The binder covers a patch of the ribonuclease P protein component made up of a helical stretch, neighbouring strands and loops, where hydrophobic and charged side chains lie side by side. The binder is a nanobody with three binding loops, CDR1 to CDR3, and numbering runs sequentially along each chain. All structures here, and all gains and losses in binding, are computed rather than measured.

The target sequence: MRRIGNTPILKENEIKRVFENPKRISSDSFILLYKDGKEKKVAFTVKKGNYRTIVERNRMKRILRKLFVENESEFDKNLNYVFIANRKILTKDIEKLKEEFSDIVKKVKEV

The starting nanobody: DVQLVESGGGLVQPGGSLRLSCAASESIESLFLMAWYRQGPGEQRELVAVIVLDAFTFYADSVKGRFTISRDNAKNMVYLLMSNLRPEDTAVYYCNRSSGSPWGQGTQVTVSS

Each step mutates the baseline, the best design so far, and is compared with it.

What happens when CDR2 phenylalanine 56 goes to leucine? Binding is predicted to weaken. The ring lies against the target's Phe19, Thr45, Val46, Lys47 and Ile84, whereas the mutant has no reliable placement. Leucine probably covers too little of this broad surface.

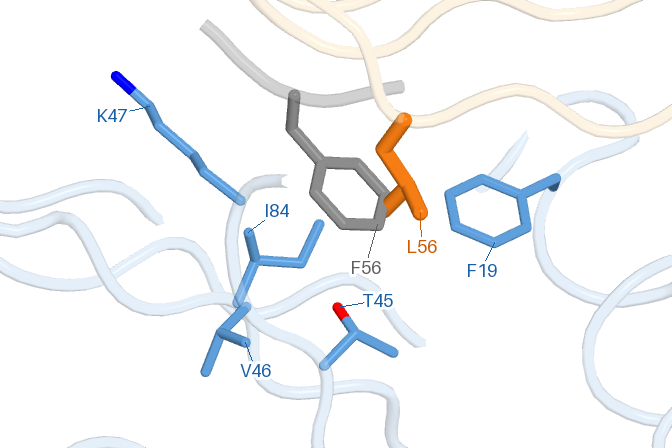
Phenylalanine 56 to leucine near target Phe19, Thr45, Val46, Lys47 and Ile84, with the old side chain gray, the new orange and target residues blue. In every panel, a dashed line is a polar contact in that particular model; some don't hold up in repeat predictions, and the text doesn't count them.

How about valine 50 to isoleucine in CDR2, with serine 99 to valine in CDR3? The pair is expected to hurt. Val50 rests on the target's Phe19 and Ser99 grazes its Asn21. With both enlarged, the docking becomes uncertain, and neither mutation can be singled out.

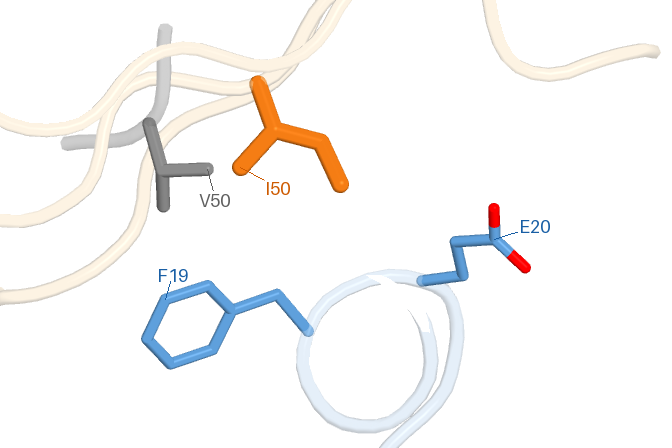
Valine 50 to isoleucine beside target Phe19 and Glu20.

What does phenylalanine 32 to tryptophan do in CDR1? It is predicted to strengthen binding, and joins the baseline. The new ring keeps the target's Arg24 and Leu33 but gives up Ile31, while framework Glu46 gains a salt bridge to target Lys16. A broader aromatic face may suit arginine's flat, charged tip and the leucine nearby.

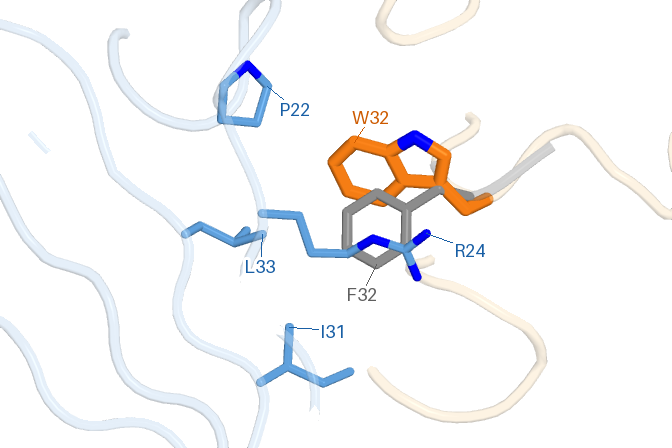
Phenylalanine 32 to tryptophan among target Pro22, Arg24, Ile31 and Leu33.

Next, what of CDR1 leucine 33 to arginine, with valine 50 to threonine? Together they are predicted to be very damaging, and the complex cannot be modelled with confidence. The original residues touch the target's Pro22 and Phe19, respectively, nonpolar rings that would offer polar replacements little.

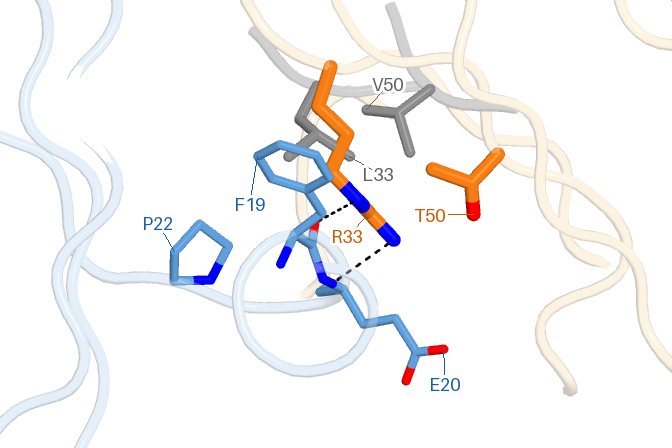
Leucine 33 to arginine and valine 50 to threonine, with target Phe19, Glu20 and Pro22.

How does tryptophan 32 to arginine fare? Predicted binding weakens sharply, with no dependable pose. A ring lying against the target's Arg24 and Leu33 gives way to a positive charge, which Arg24 would plausibly repel.

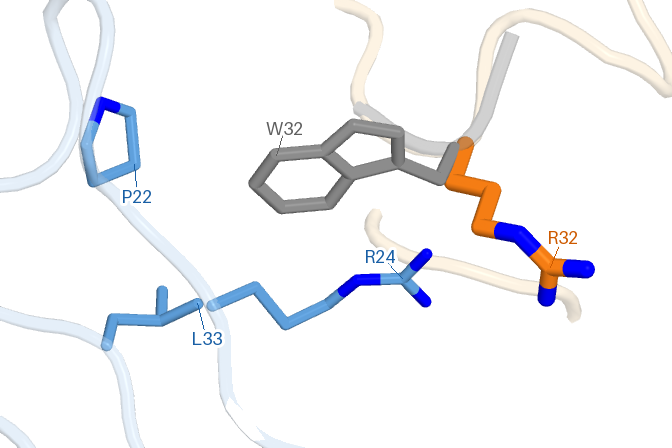
Tryptophan 32 to arginine, overlaid on the earlier pose, near target Pro22, Arg24 and Leu33.

What follows from phenylalanine 56 to tryptophan, plus serine 98 to alanine in CDR3? This step is expected to hurt badly, and leaves the binder's placement unresolved. Tryptophan may be too bulky for Phe56's site on the target's Thr45, Val46, Lys47 and Ile84. Ser98 only brushes target Asn21 and Pro22, but its loss could also contribute.

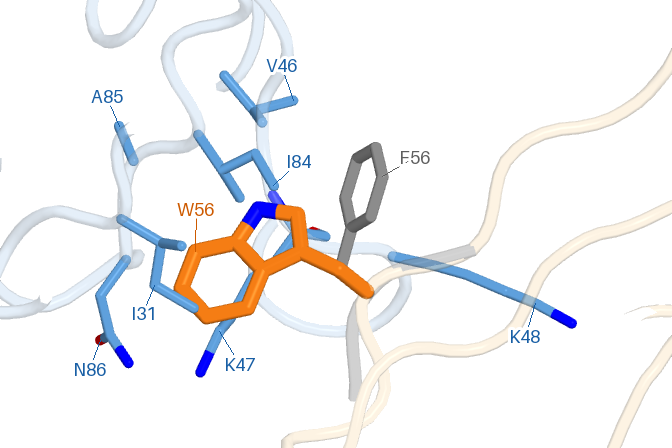
Phenylalanine 56 to tryptophan, overlaid on the earlier pose, near target Val46, Lys47 and Ile84.

Suppose tryptophan 32 goes to glycine and CDR2 phenylalanine 58 to histidine? A large loss of binding is predicted, without a trustworthy pose. Glycine leaves no side chain to cover the target's Arg24 and Leu33, and histidine is a smaller, more polar partner for its Ile15, Lys16 and Phe19. Either could be responsible.

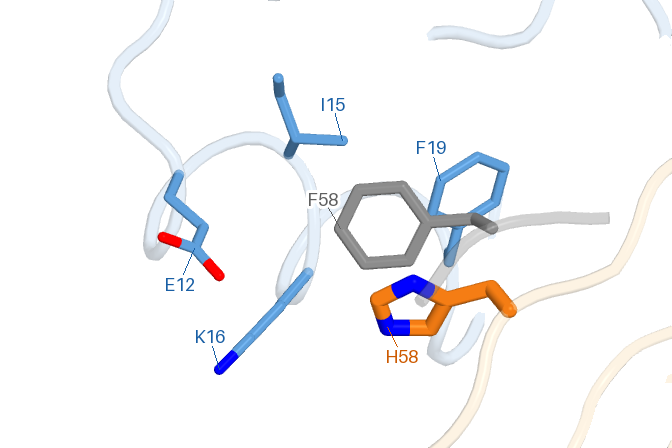
Phenylalanine 58 to histidine beside target Glu12, Ile15, Lys16 and Phe19.

And leucine 33 to isoleucine, alongside CDR2 valine 52 to tyrosine? The combination is predicted to be highly damaging, and no clear docking emerges. Val52 just reaches the target's Phe19 and Ile31, but light contact need not mean room for a ring. Isoleucine's different branching might also disturb the fit against target Pro22.

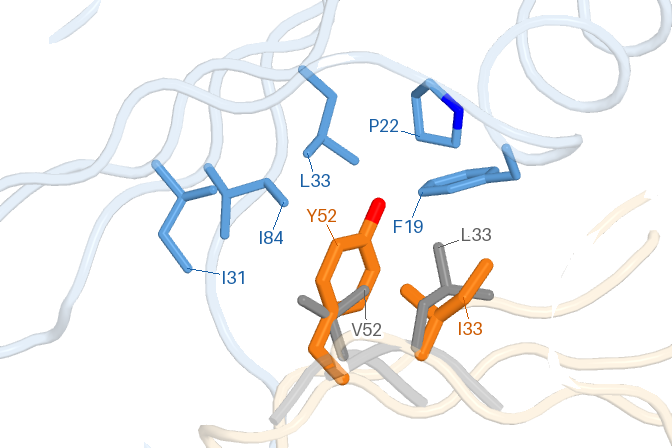
Valine 52 to tyrosine and leucine 33 to isoleucine, overlaid on the earlier pose, near target Phe19, Pro22 and Ile31.

What comes of serine 99 to alanine with glycine 100 to aspartate, both in CDR3? The pair is expected to help, and both are carried forward. Where Ser99 skimmed the target's Asn21, Ala99 settles against its Glu20 and forms a backbone-to-backbone hydrogen bond there. Position 100, previously without a steady partner, now hydrogen bonds to Asn21, whose amide suits a carboxylate. The two may anchor the loop together.

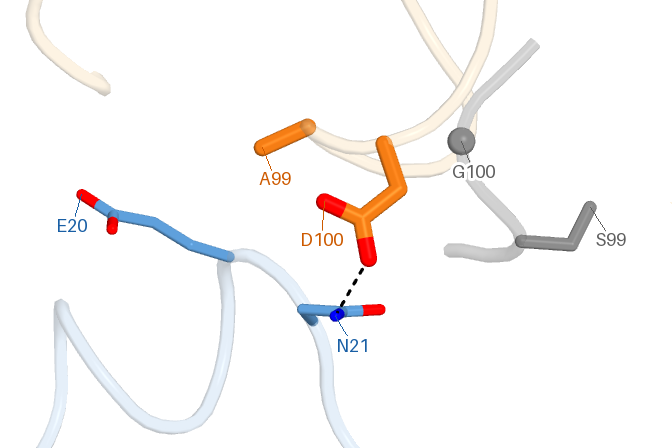
Serine 99 to alanine and glycine 100 to aspartate by target Glu20 and Asn21, with the old binder overlaid on the new pose.

Now, what about CDR2 leucine 53 to aspartate, with CDR3 serine 101 to alanine? These are predicted to strengthen binding greatly, and both enter the baseline. Leu53 hardly reached the target's Ile31, whereas Asp53 forms a salt bridge with its Arg24. Position 101 has no lasting contact before or after, so the charge pair is the likelier explanation, though it is not tested alone.

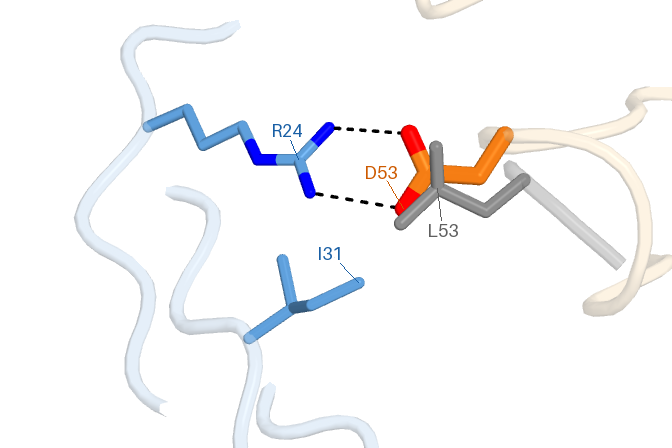
Leucine 53 to aspartate near target Arg24 and Ile31.

How do phenylalanine 56 to isoleucine and aspartate 100 to histidine compare? They are expected to hurt considerably. Ile56 keeps the target's Ile84 but trades Phe19, Thr45 and Val46 for Ile31 and Lys47. His100 touches target Asn21 without the hydrogen bond. Framework Tyr37 and Leu47 also lose target Glu20 and Phe19, respectively, suggesting a wider loosening.

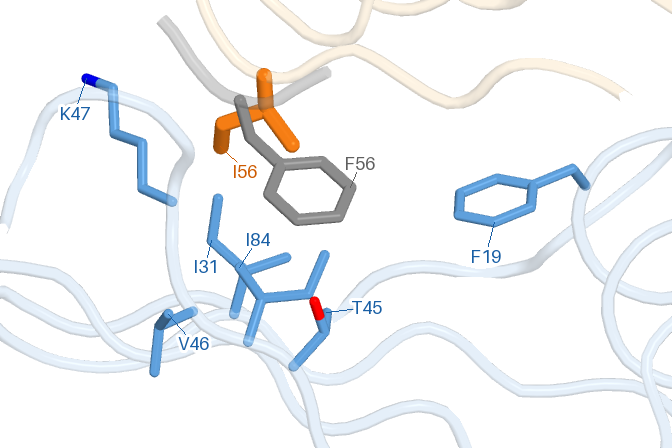
Phenylalanine 56 to isoleucine among target Phe19, Ile31, Thr45, Val46, Lys47 and Ile84.

What is the effect of serine 98 to glycine alone? It is predicted to weaken binding. Serine lightly touches the target's Glu20 and Asn21, glycine only Glu20, and the binder's Asp100 stops packing against Asn21. Glycine's flexibility may unsettle the loop.

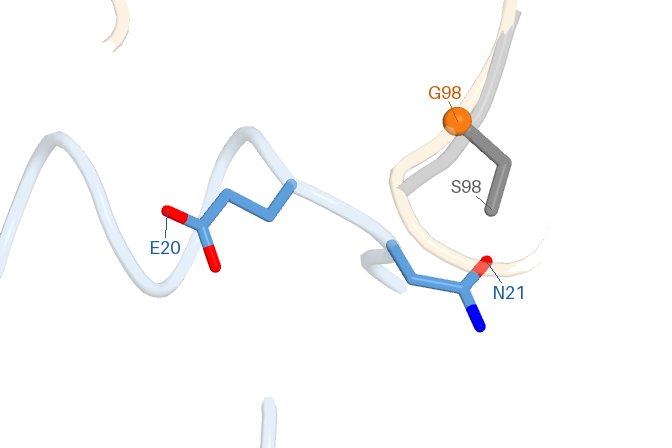
Serine 98 to glycine beside target Glu20 and Asn21.

What if phenylalanine 56 goes to tyrosine and serine 98 to valine? The result is predicted to be damaging, and the binder shifts. Tyr56 keeps the target's Thr45 and Val46 and adds Lys47, but loses Phe19 and Ile84. Val98 meets target Phe19 and Leu33 and makes a backbone hydrogen bond to Arg24. Meanwhile Trp32 leaves target Pro22, Arg24 and Leu33 for Ser29, Phe30 and Ile31. The new contacts apparently do not repay those lost.

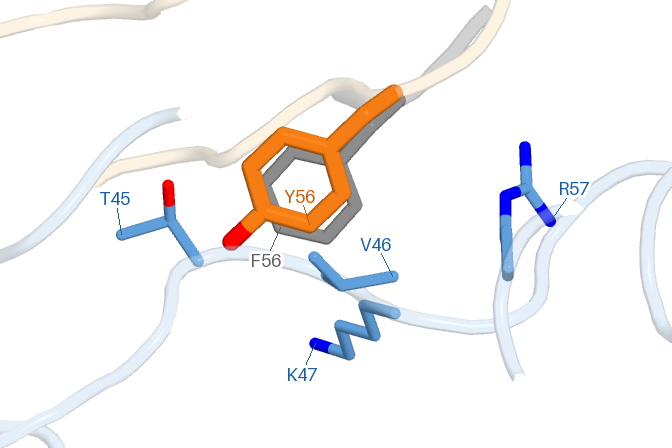
Phenylalanine 56 to tyrosine near target Thr45, Val46 and Lys47, with the old binder overlaid on the new pose.

Where does tryptophan 32 to phenylalanine, with serine 98 to asparagine, lead? Binding is predicted to weaken markedly. Both positions keep their target partners, Pro22, Arg24 and Leu33 for the ring and, lightly, Glu20 and Asn21 for position 98. Asp100 loses its packing on target Asn21, but the contacts do not explain so large a drop.

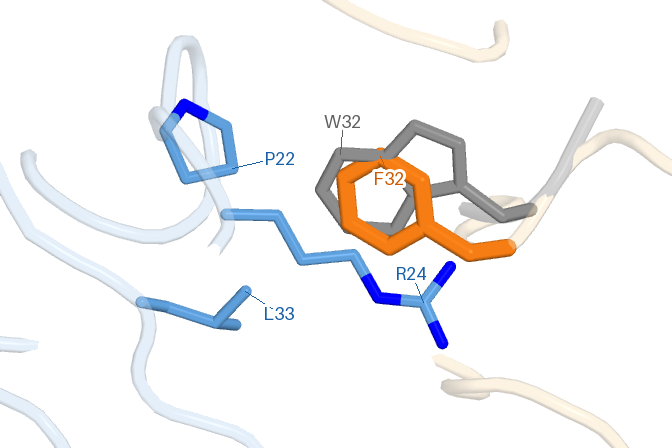
Tryptophan 32 to phenylalanine near target Pro22, Arg24 and Leu33.

What about valine 50 to isoleucine, this time with alanine 99 to glycine? The step is expected to hurt substantially. Ile50 still meets the target's Phe19, but Gly99 loses both the packing and the backbone bond with its Glu20. Ser98 gains hydrogen bonds to the backbone of target Asn21, seemingly too little compensation. The lost anchor is a plausible cause, though isoleucine may share the blame.

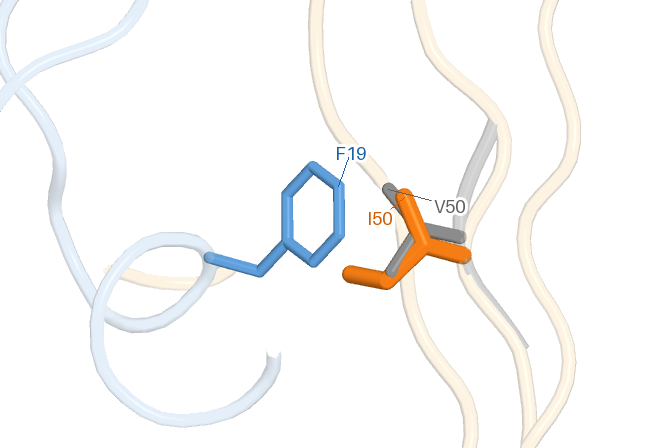
Valine 50 to isoleucine beside target Phe19.

How is valine 50 to glutamate received? It is predicted to be severely damaging, with no credible pose. Valine offers the target's Phe19 a compact hydrophobic partner, whereas glutamate would probably bury a charge there, near the like-charged target Glu20.

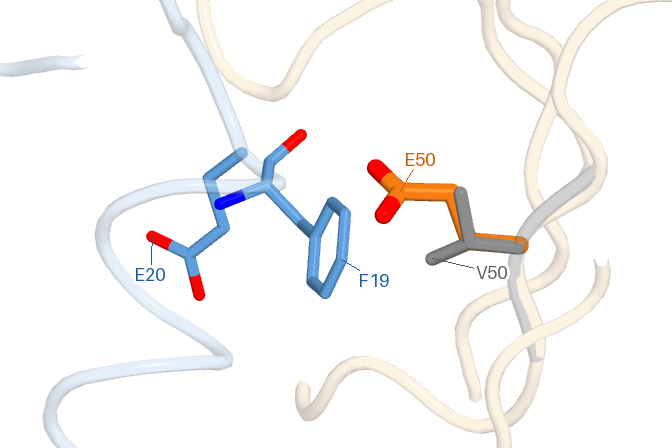
Valine 50 to glutamate, overlaid on the earlier pose, near target Phe19 and Glu20.

What do tryptophan 32 to aspartate and aspartate 100 to glutamine bring? Predicted binding falls steeply, and the docking is uncertain. Aspartate could in principle pair with the target's Arg24, but cannot replace a ring that also covers its Pro22 and Leu33. The longer glutamine may also miss the hydrogen bond to target Asn21.

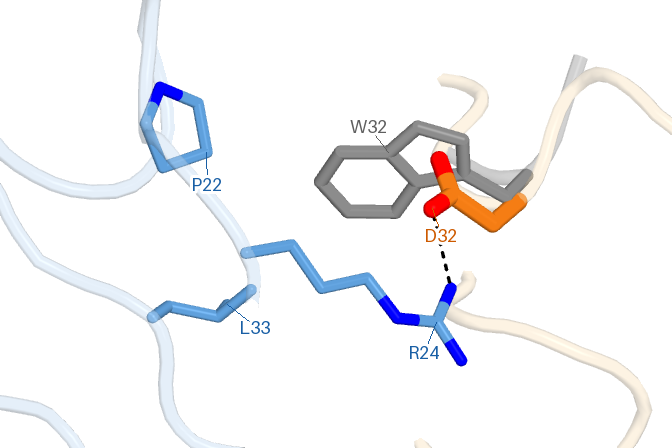
Tryptophan 32 to aspartate near target Pro22, Arg24 and Leu33.

The best design overall carries Trp32, Asp53, Ala99, Asp100 and Ala101. Its interface is modelled confidently, and it is predicted to bind far more strongly than the starting nanobody.

Its sequence: DVQLVESGGGLVQPGGSLRLSCAASESIESLWLMAWYRQGPGEQRELVAVIVDDAFTFYADSVKGRFTISRDNAKNMVYLLMSNLRPEDTAVYYCNRSADAPWGQGTQVTVSS

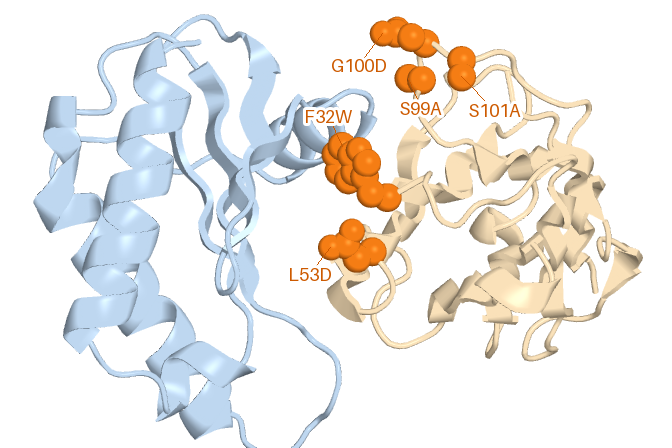
The final complex, with the target pale blue, the binder pale orange and side chains that differ from the start as orange spheres.

Against this target, the predictions favor a hydrophobic centre around its Phe19, formed by the binder's Val50, Phe56, Phe58 and framework Leu47. Phe56 also reaches the target's strand residues Thr45, Val46 and Ile84, and every variant replacing it fares worse, though most carry a second mutation. Tryptophan is preferred at binder position 32, over the target's Pro22, Arg24 and Leu33, with the binder's own Leu33 also resting on Pro22.

Around that centre, the predictions favor acidic side chains with specific partners: Asp53 for target Arg24, Glu46 for target Lys16 and Asp100 for target Asn21. In CDR3 they also favor serine at 98 and alanine at 99, whose backbone bonds to target Glu20. They argue against charge at binder positions 32 and 50, against resizing the ring at 56, and against glycine at 98 or, less certainly, 99.